# Antibody replacements against a DUF2188 domain protein: predict each outcome

The target is a DUF2188 domain-containing protein from Paracoccus.

Target sequence: MADKDRELIIEVCASGTEPAEWLVSGPKYEGEEITGGDVIRSTREAAIDEARHRATWVKKQPVRIEVAAGDGHDAEEWVEDTASS

Starting antibody, heavy chain (HC) then light chain (LC), each numbered sequentially: VH: QVQLQESGAEVMKPGASVKISCKATGYVDAGLYSEWVKQRPGHGLEWIGEIFLGNGDTYYNEKFKGKATFTADTSSNTAYMQLSSLTSEDSAVYYCARTNFLDTYWGQGTTLTVSS VL: DIELTQSPATLSVTPGDSVSLSCRASQSVRKSLHWYQQKSHESPRLLIKYAKNLDSGIPSRFSGSGSGTDFTLSINSVETEDFGMYFCQQILYPTKTFGGGTKLEIK

Modelled complex:
């Protein structure tokens, strides 16, 4: 109910390019358009690492990392627990 | 508010190594990078690379691989850059910065002079 | 590496003039471009993040625009404290290159 309980989302998406690039964006609240924070990494693992760095920054708020894998037709969700402080 | 203090100016001989420190005070960071930037007189800014302070992951500009090495001591909130095999081309001001995807805090710069 | 080309190299103006500084990237950097000011003998200062967002404490006479490859920093009514160097930096790709800079100087 309270706005402070809203979940932030950090997105990790693969491109269809060759070699693949992995876009990291967010954090943003679900349903909002926040265009800041875009970075690209050359591997899925590096992109997830960046998303985890950002999750560390957002302390005290629920945050979820969403990962879309493959050719962009399949979506995977990855939920990280970010209660680190 | 993060405040960064770099180590003092250095005068070095060619072939030597130097280690520049960057100590943060104020806000104790989580989720920050320590980034390093070179500026020669009359030149622009060159990004050297970064270390993520949460786990020590590093990334280097290809031009500085073999030249620069990053380390960090999280217990003292201090990041380090070592420059090896110094030449006159390494004479510059070196800035550290602490960054995340949103914020940037700069050190005051460390002047390095390499001369015979 | 992404090349960032800033133009003009030098811009001479009188206080009160309005100016625009250009940064062009060799390939799209989306909106992941920062602008910095650097005064003589000082550290860089972040002005604009992600193309258009003013950093905290930056006067509203500064603004940024653009995306992709073409970016502009605008200063509405230049003040005497605004003279110095301006750099763009792309942060989309890991080697976070800077542009060569534009010197804003008093005419």
């Amino acid at each position: 109910m309270a706005d402070k309980d809203r979940e932030l989302i950090i997105e990790v998406c693969a491109s269809g390019t060759e070699p693949a690039e992995w876009l990291v964006s967010g954090p943003k609240y679900e349903g909002e358009e926040i265009t800041g924070g875009d970075v690209i990494r050359s591997t899925r693992e590096a992109a997830i690492d960046e998303a985890r760095h950002r999750a560390t920054w957002v302390k005290k708020q629920p945050v979820r990392i969403e990962v879309a894998a493959g050719d962009g037709h399949d979506a995977e969700e990855w939920v990280e627990d970010t209660a680190s402080s | 508010q993060v405040q960064l203090q770099e180590s003092g100016a250095e005068v070095m001989k060619p072939g030597a190594s130097v280690k520049i420190s960057c100590k943060a005070t104020g806000y104790v960071d989580a989720g920050l990078y320590s980034e390093w930037v070179k500026q020669r007189p009359g030149h622009g800014l060159e990004w050297i690379g970064e270390i993520f302070l949460g786990n020590g992951d590093t990334y280097y500009n290809e031009k500085f691989k073999g030249k620069a090495t990053f380390t960090a001591d999280t217990s003292s909130n201090t990041a380090y850059m070592q420059l090896s095999s110094l030449t006159s081309e390494d004479s510059a001001v070196y800035y550290c910065a602490r960054t995340n995807f949103l914020d940037t805090y700069w050190g005051q710069g460390t002047t390095l002079t390499v001369s015979s | 590496d992404i090349e960032l080309t800033q133009s003009p190299a030098t811009l001479s103006v009188t206080p009160g003039d309005s100016v625009s500084l250009s940064c062009r990237a060799s390939q799209s950097v989306r909106k992941s471009l920062h602008w910095y000011q650097q005064k003589s003998h000082e550290s860089p200062r972040l002005l604009i993040k992600y193309a258009k967002n003013l950093d905290s404490g930056i006067p509203s006479r500064f603004s940024g625009s653009g995306s992709g490859t073409d970016f502009t920093l605008s200063i509405n009514s230049v003040e005497t404290e605004d003279f110095g160097m301006y750099f763009c930096q792309q942060i989309l790709y890991p080697t976070k290159t800077f542009g060569g800079g534009t010197k804003l100087e008093i005419k």

Every structure and every binding outcome below is computed; nothing here has been measured.

## HC Phe52Trp/LC Lys31Pro/LC Leu92Tyr

The starting antibody is the first reference. One mutant carries three replacements: HC Phe52 in CDR-H2 becomes tryptophan, LC Lys31 in CDR-L1 becomes proline, and LC Leu92 in CDR-L3 becomes tyrosine. How does it compare?

Prediction: The triple mutant is a poorer predicted binder, so the reference stays. HC Phe52 stacks against target His53; Trp52 keeps that contact, adds a hydrogen bond to His53 and reaches target Thr56. LC Leu92 lies against target Asp38, Val39 and Ile40 and shares a backbone hydrogen bond with Ile40. Tyr92 keeps all of this and also touches target Leu23. LC Lys31 has only a marginal contact with target Thr35, and Pro31 has no steady one. Elsewhere, LC Tyr93 loses its hydrogen bond to target Glu21. The larger aromatic side chains gain contacts, so the contact changes do not clearly explain the result, and no single replacement can be blamed.

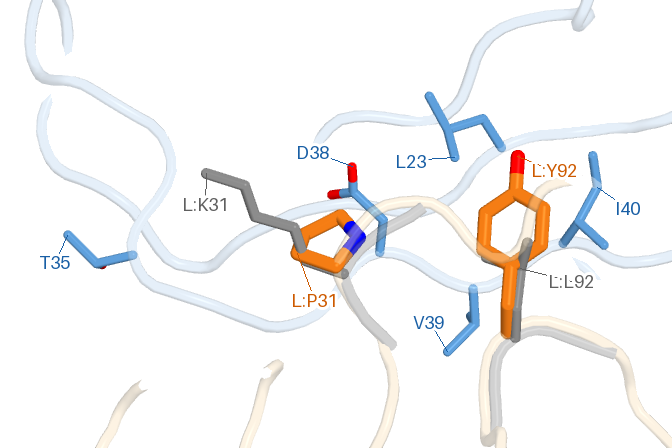
Close-up of LC Leu92Tyr and LC Lys31Pro, with old side chains in gray, new ones in orange, and target Leu23, Thr35, Asp38, Val39 and Ile40 in blue. In every panel, a dashed line is a polar contact in that particular model; a bond that most other predictions lack is treated as absent in the text.

## LC Tyr50Leu

LC Tyr50 sits in CDR-L2. What happens when leucine takes its place in the starting antibody?

Prediction: This replacement is predicted to be neutral, and the reference is unchanged. Tyr50 rests on target Gly36 and Gly37, and Leu50 rests on the same two glycines. A likely reason is that this glycine surface can be covered by a nonpolar side chain, with or without an aromatic ring.

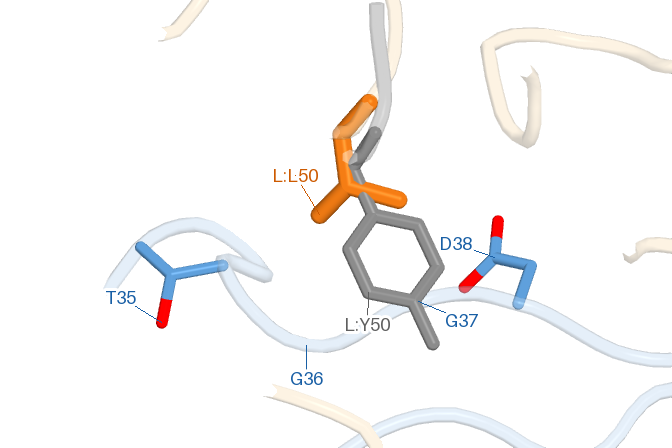
Close-up of LC Tyr50Leu with target Thr35, Gly36, Gly37 and Asp38.

## LC Pro94Glu

LC Pro94 is in CDR-L3. Does glutamate do better or worse here?

Prediction: Predicted binding is improved, and this mutant becomes the new reference. Pro94 makes only slight contact with target Ile40 and Arg41, whereas Glu94 settles against Arg41. Farther away, HC Asp29 gains a salt bridge with target Lys59, while LC Tyr93 loses its hydrogen bond to target Glu21. The probable benefit is charge: a negative side chain now lies beside a positive one, although the model shows contact with Arg41 and not a defined salt bridge.

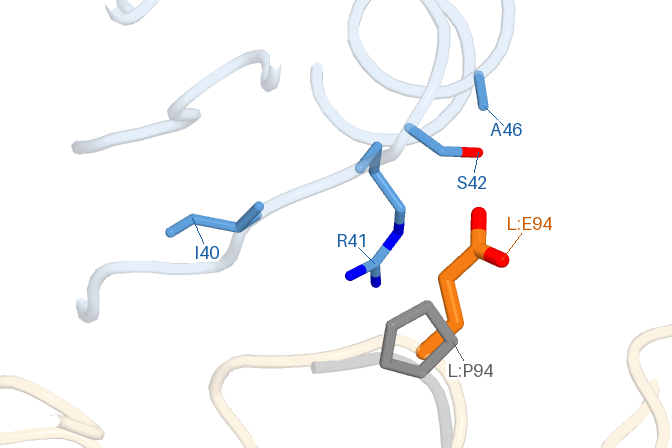
Close-up of LC Pro94Glu with target Ile40, Arg41, Ser42 and Ala46.

## HC Asp57Val

The reference now carries LC Glu94. HC Asp57, in CDR-H2, is replaced by valine. Is the loss of a charged side chain helpful or harmful?

Prediction: Neither; the replacement is predicted to be harmless, and the reference stays. In the reference, Asp57 forms a hydrogen bond to target His53 but also lies near target Asp49, which has the same negative charge. Val57 has no steady target contact, and HC Phe52 no longer touches target Thr56. Relief from the like charges may offset the lost hydrogen bond.

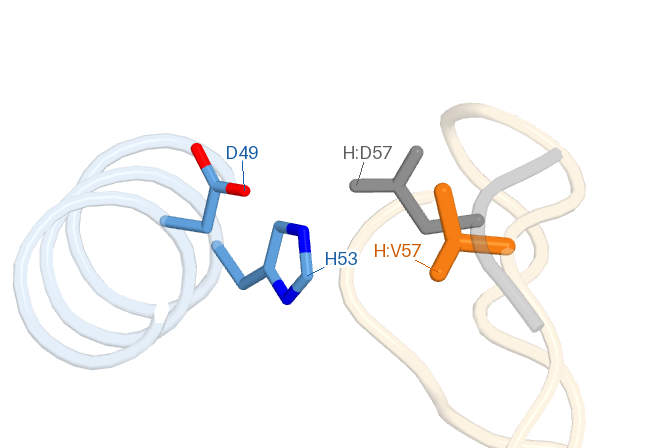
Close-up of HC Asp57Val with target Asp49 and His53.

## HC Gly31Asn

HC Gly31 is in CDR-H1. What is the effect of giving this position an asparagine side chain?

Prediction: Predicted binding is unchanged, and the reference is kept. Gly31 only grazes target Thr56 and Trp57. Asn31 packs against both and forms hydrogen bonds to the side chain and the backbone of Thr56. In exchange, HC Phe52 gives up its contact with Thr56. The new polar contacts may simply be balanced by that loss, which shows that more contacts need not mean a better predicted binder.

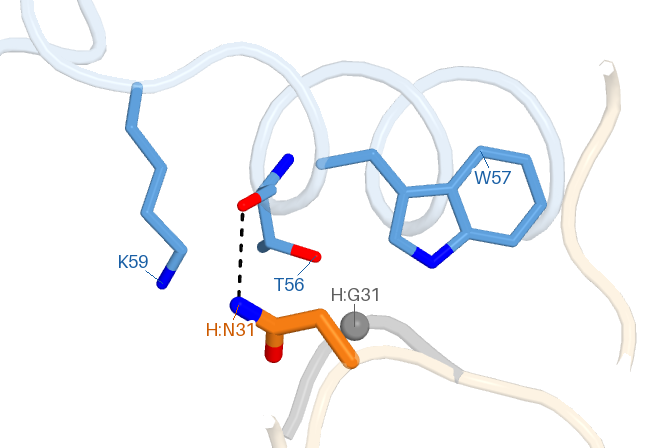
Close-up of HC Gly31Asn with target Thr56, Trp57 and Lys59.

## LC Lys52Thr

LC Lys52 belongs to CDR-L2. How much does it matter if threonine replaces it?

Prediction: Not noticeably: the mutant is predicted to be neutral, and the reference remains. Neither Lys52 nor Thr52 has a steady contact with the target. The change in size and charge probably goes unnoticed because it happens away from the target surface.

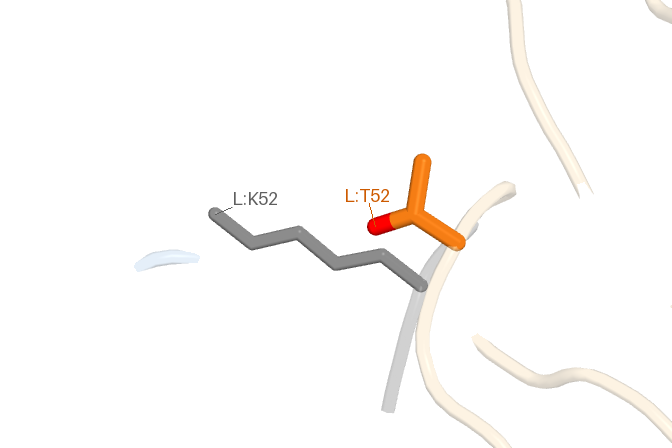
Close-up of LC Lys52Thr, with no target residue close enough to be drawn.

## LC Leu92Phe

LC Leu92 in CDR-L3 returns, this time as a single replacement by phenylalanine. Does the aromatic ring help?

Prediction: Phenylalanine is predicted to be neither better nor worse than leucine, so the reference does not change. Leu92 covers target Asp38, Val39 and Ile40 and pairs with Ile40 through a backbone hydrogen bond. Phe92 preserves all of that and adds contact with target Leu23. Both side chains are nonpolar, which plausibly explains why they are interchangeable here.

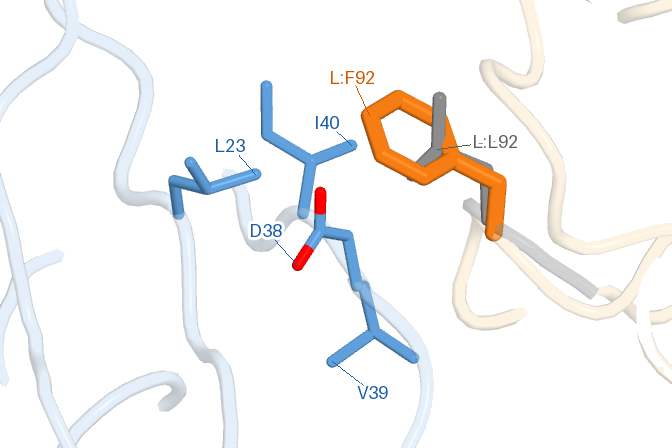
Close-up of LC Leu92Phe with target Leu23, Asp38, Val39 and Ile40.

## HC Gly31His/LC Ile91Phe/LC Tyr93Ser

This mutant combines histidine at HC Gly31 in CDR-H1 with two CDR-L3 replacements, phenylalanine at LC Ile91 and serine at LC Tyr93. Where does it land against the reference?

Prediction: The combination is predicted to impair binding, and the reference stays. HC Gly31 only brushes target Thr56 and Trp57; His31 forms a hydrogen bond to Trp57 through its own backbone. LC Ile91 lightly touches target Asp38 and Val39, while Phe91 packs on target Gly37 and Val39. LC Tyr93 packs on target Ile40, but Ser93 hardly reaches it. LC Glu94 gains hydrogen bonds to the side chain and backbone of target Ser42, yet HC Phe52 loses Thr56 and HC Asp57 loses its hydrogen bond to His53. Serine's smaller size may contribute to the weaker prediction, but the three replacements are not separated.

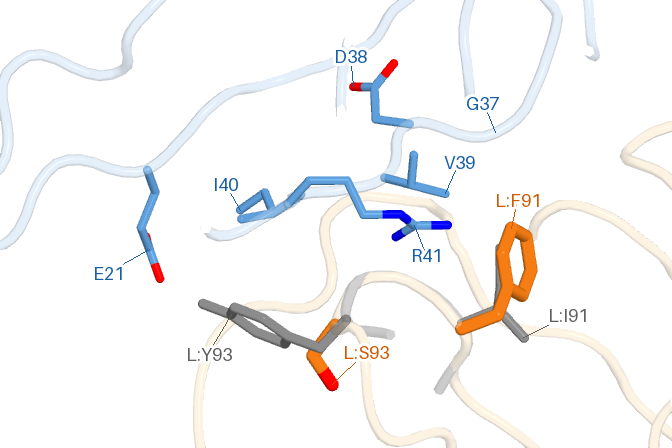
Close-up of LC Ile91Phe and LC Tyr93Ser with target Glu21, Gly37, Asp38, Val39, Ile40 and Arg41.

## HC Phe101Leu/LC Asn53Gln/LC Ile91Leu

Here HC Phe101 in CDR-H3 becomes leucine, LC Asn53 in CDR-L2 becomes glutamine, and LC Ile91 in CDR-L3 becomes leucine. Do these modest changes add up to anything?

Prediction: They do: this mutant is a better predicted binder and becomes the new reference. Its contacts hardly reveal why. HC Phe101 packs on target Pro27, Arg54 and Trp57, and so does Leu101. LC Asn53 and Gln53 both lack a steady target contact. LC Ile91 and Leu91 alike make slight contact with target Asp38 and Val39. The gain belongs to the set, since no mutant isolates any one of the three.

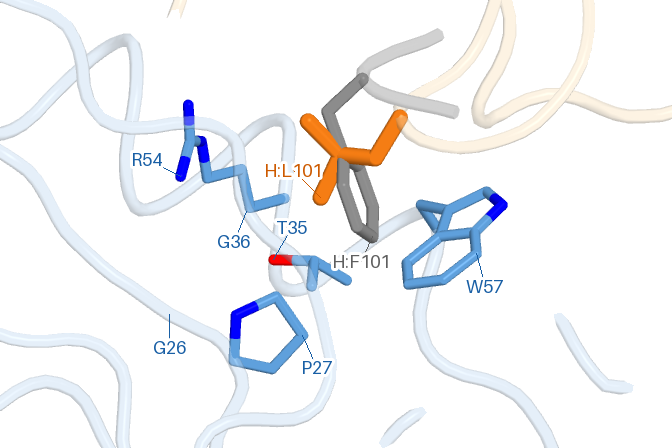
Close-up of HC Phe101Leu with target Gly26, Pro27, Thr35, Gly36, Arg54 and Trp57.

## HC Asp57Val in the current reference

The CDR-H2 replacement of HC Asp57 by valine is repeated, now alongside HC Leu101, LC Gln53 and LC Leu91. Is the outcome the same as before?

Prediction: No. In this setting the replacement is predicted to be deleterious, and the reference is retained. Asp57 now both packs on target His53 and forms a hydrogen bond to it, still close to the like-charged Asp49. Val57 only skims Asp49. HC Tyr59 also loses its packing on His53, and HC Phe52 loses Thr56. Valine cannot replace the polar contact with His53, and the wider loss around that histidine may explain why the result is worse than in the earlier reference.

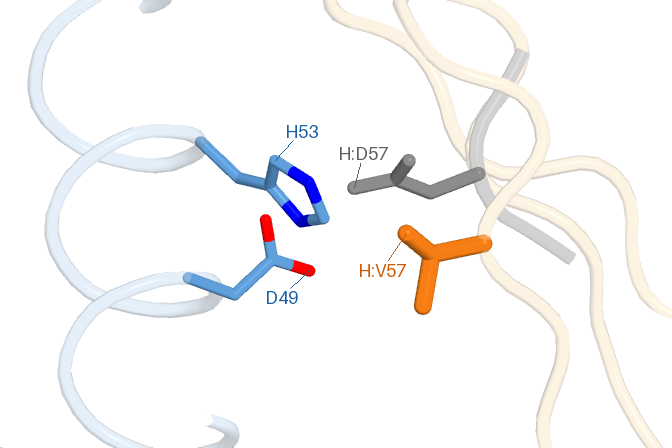
Close-up of HC Asp57Val in the current reference with target Asp49 and His53.

## HC Gly31Asn/HC Asn55Asp/HC Asp57Val

Valine at HC 57 now comes with asparagine at HC Gly31 in CDR-H1 and aspartate at HC Asn55 in CDR-H2. How does the trio fare?

Prediction: The triple mutant matches the reference in predicted binding, and the reference stays. HC Gly31 makes only light contacts, whereas Asn31 packs on target Thr56 and forms a backbone hydrogen bond to target Trp57. HC Asn55 barely meets target His53; Asp55 packs on it and forms a hydrogen bond to it. Val57 still packs on His53 but lacks the hydrogen bond of Asp57. HC Tyr33 and Phe52 gain contact with Trp57, while Phe52 loses Thr56, Tyr59 loses His53 and Leu101 loses Pro27. Perhaps Asp55 takes over the polar role near His53 that Asp57 gives up, though Asn31 changes at the same time.

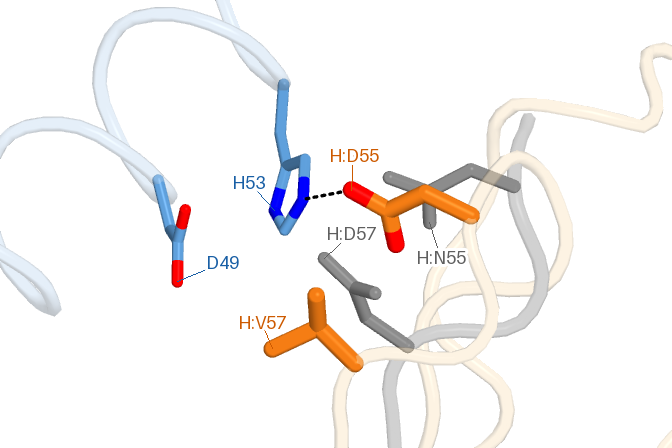
Close-up of HC Asp57Val and HC Asn55Asp with target Asp49 and His53.

## HC Gly31Asn/HC Asn55Asp/LC Thr95Pro

The same HC replacements at positions 31 and 55 now appear with HC Asp57 intact, and LC Thr95 in CDR-L3 becomes proline. Is there an advantage?

Prediction: None is expected; the mutant is predicted to be neutral, and the reference holds. Asn31 again packs on target Thr56 and forms a backbone hydrogen bond to target Trp57, and Asp55 again packs on and hydrogen-bonds to target His53. LC Thr95 and Pro95 both lack steady target contact. HC Tyr33 and Phe52 gain Trp57, and LC Tyr93 gains a hydrogen bond to target Glu21. Against this, Phe52 loses Thr56, HC Leu101 loses Arg54 and HC Leu102 loses Trp57. The new polar contacts may be offset by the lost nonpolar ones.

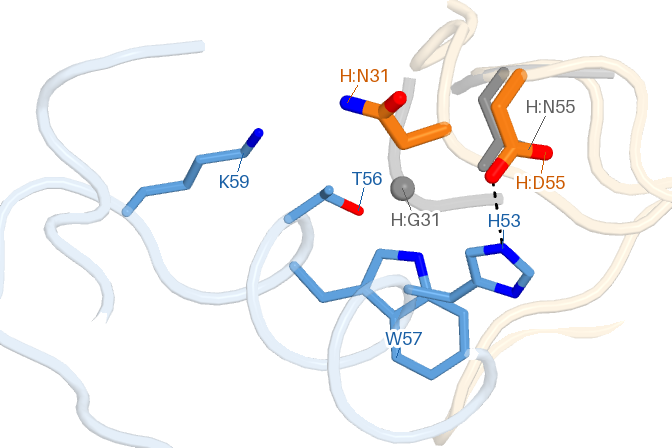
Close-up of HC Gly31Asn and HC Asn55Asp with target His53, Thr56, Trp57 and Lys59.

## HC Leu32Tyr

HC Leu32 is in CDR-H1, next to position 31. Does a larger aromatic residue change the prediction?

Prediction: Tyrosine leaves predicted binding unchanged, so the reference stays. Neither Leu32 nor Tyr32 holds a steady target contact. Added size and aromaticity probably count for little where the side chain does not meet the target.

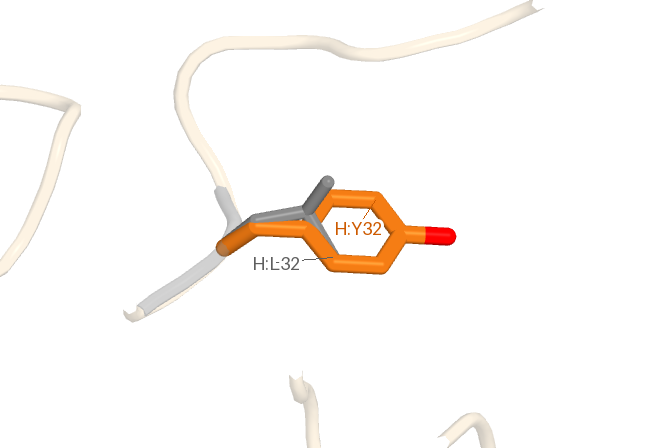
Close-up of HC Leu32Tyr, with no target residue close enough to be drawn.

## LC Tyr50Gly

LC Tyr50 in CDR-L2 is replaced again, this time by glycine. Is this position as tolerant as it is toward leucine?

Prediction: It is not; glycine is predicted to be harmful, and the reference is kept. Tyr50 packs on target Gly36 and Gly37, but Gly50 makes only faint contact with target Thr35 and Gly36. On the heavy chain, Phe52 loses Thr56, and Leu101 loses Pro27 and Arg54. The likely cause is missing bulk: leucine keeps the packing on the target glycines, while glycine has no side chain to do so.

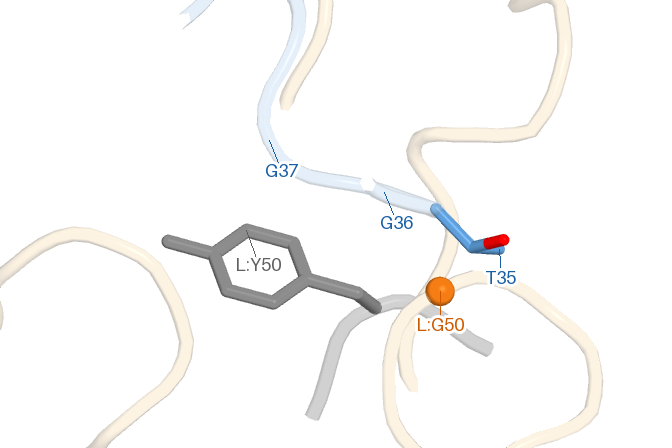
Close-up of LC Tyr50Gly with target Thr35, Gly36 and Gly37.

## HC Tyr33Asn/HC Leu101Tyr/LC Leu92Arg

The last mutant replaces HC Tyr33 in CDR-H1 with asparagine, HC Leu101 in CDR-H3 with tyrosine, and LC Leu92 in CDR-L3 with arginine. What do the three do together?

Prediction: Predicted binding is greatly reduced, and the reference stands. Tyr33 packs on target His53 and hydrogen-bonds to target Glu50 and His53. Leu101 covers target Pro27, Arg54 and Trp57, and Leu92 covers Asp38, Val39 and Ile40 while sharing a backbone hydrogen bond with Ile40. The model cannot place any of the three new residues reliably, so their contacts are unknown. Putting a charged arginine where leucine meets nonpolar Val39 and Ile40 may be part of the problem, but the separate contributions cannot be told apart.

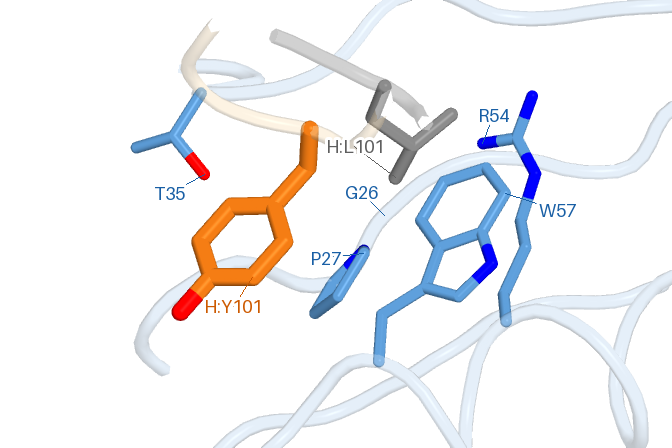
Close-up of HC Leu101Tyr with target Gly26, Pro27, Thr35, Arg54 and Trp57.

## The best predicted design

The overall best is the mutant with HC Phe101Leu/LC Asn53Gln/LC Ile91Leu/LC Pro94Glu. It is a better predicted binder than the starting antibody, and its modelled interface carries moderate confidence.

Final antibody, HC then LC: VH: QVQLQESGAEVMKPGASVKISCKATGYVDAGLYSEWVKQRPGHGLEWIGEIFLGNGDTYYNEKFKGKATFTADTSSNTAYMQLSSLTSEDSAVYYCARTNLLDTYWGQGTTLTVSS VL: DIELTQSPATLSVTPGDSVSLSCRASQSVRKSLHWYQQKSHESPRLLIKYAKQLDSGIPSRFSGSGSGTDFTLSINSVETEDFGMYFCQQLLYETKTFGGGTKLEIK

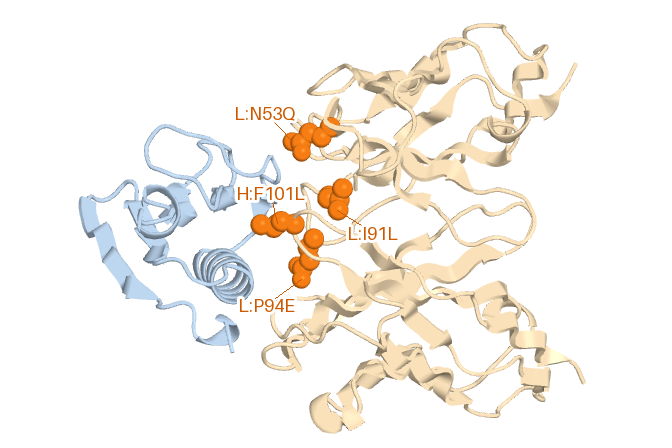
The whole final complex, with the target in pale blue, the binder in pale orange, and the side chains that differ from the start as orange spheres.

## What this target wants from a binder

Around target His53, the predictions favor aromatic and polar side chains together. HC Tyr33 and Phe52 pack there, and HC Asp57 adds a hydrogen bond. Valine at 57 is neutral in one reference and deleterious in another, so keeping Asp57 is the safer choice despite nearby Asp49. Losing Tyr33 is risky, though its replacement is tested only in a group.

Around target Pro27, Arg54 and Trp57, a nonpolar residue suits HC 101. Leucine belongs to an improved set and tyrosine to a much poorer one, but neither effect is isolated.

On the light chain, position 92 favors a nonpolar side chain against target Val39 and Ile40. Leucine and phenylalanine are equivalent there; tyrosine and arginine appear only in poorer combinations. Position 50 needs enough bulk to cover target Gly36 and Gly37, so tyrosine or leucine is favored and glycine is best avoided. At position 94, glutamate beside target Arg41 is the clearest single gain.

Other charges also match in the final model: LC Arg30 with target Asp38, and HC Asp29 with target Lys59. Neither binder residue is varied, so their importance remains untested.

Finally, extra contacts are no guarantee. Asparagine at HC 31 gains several without a predicted benefit, and replacements at HC 32 and LC 52, away from the target, change little.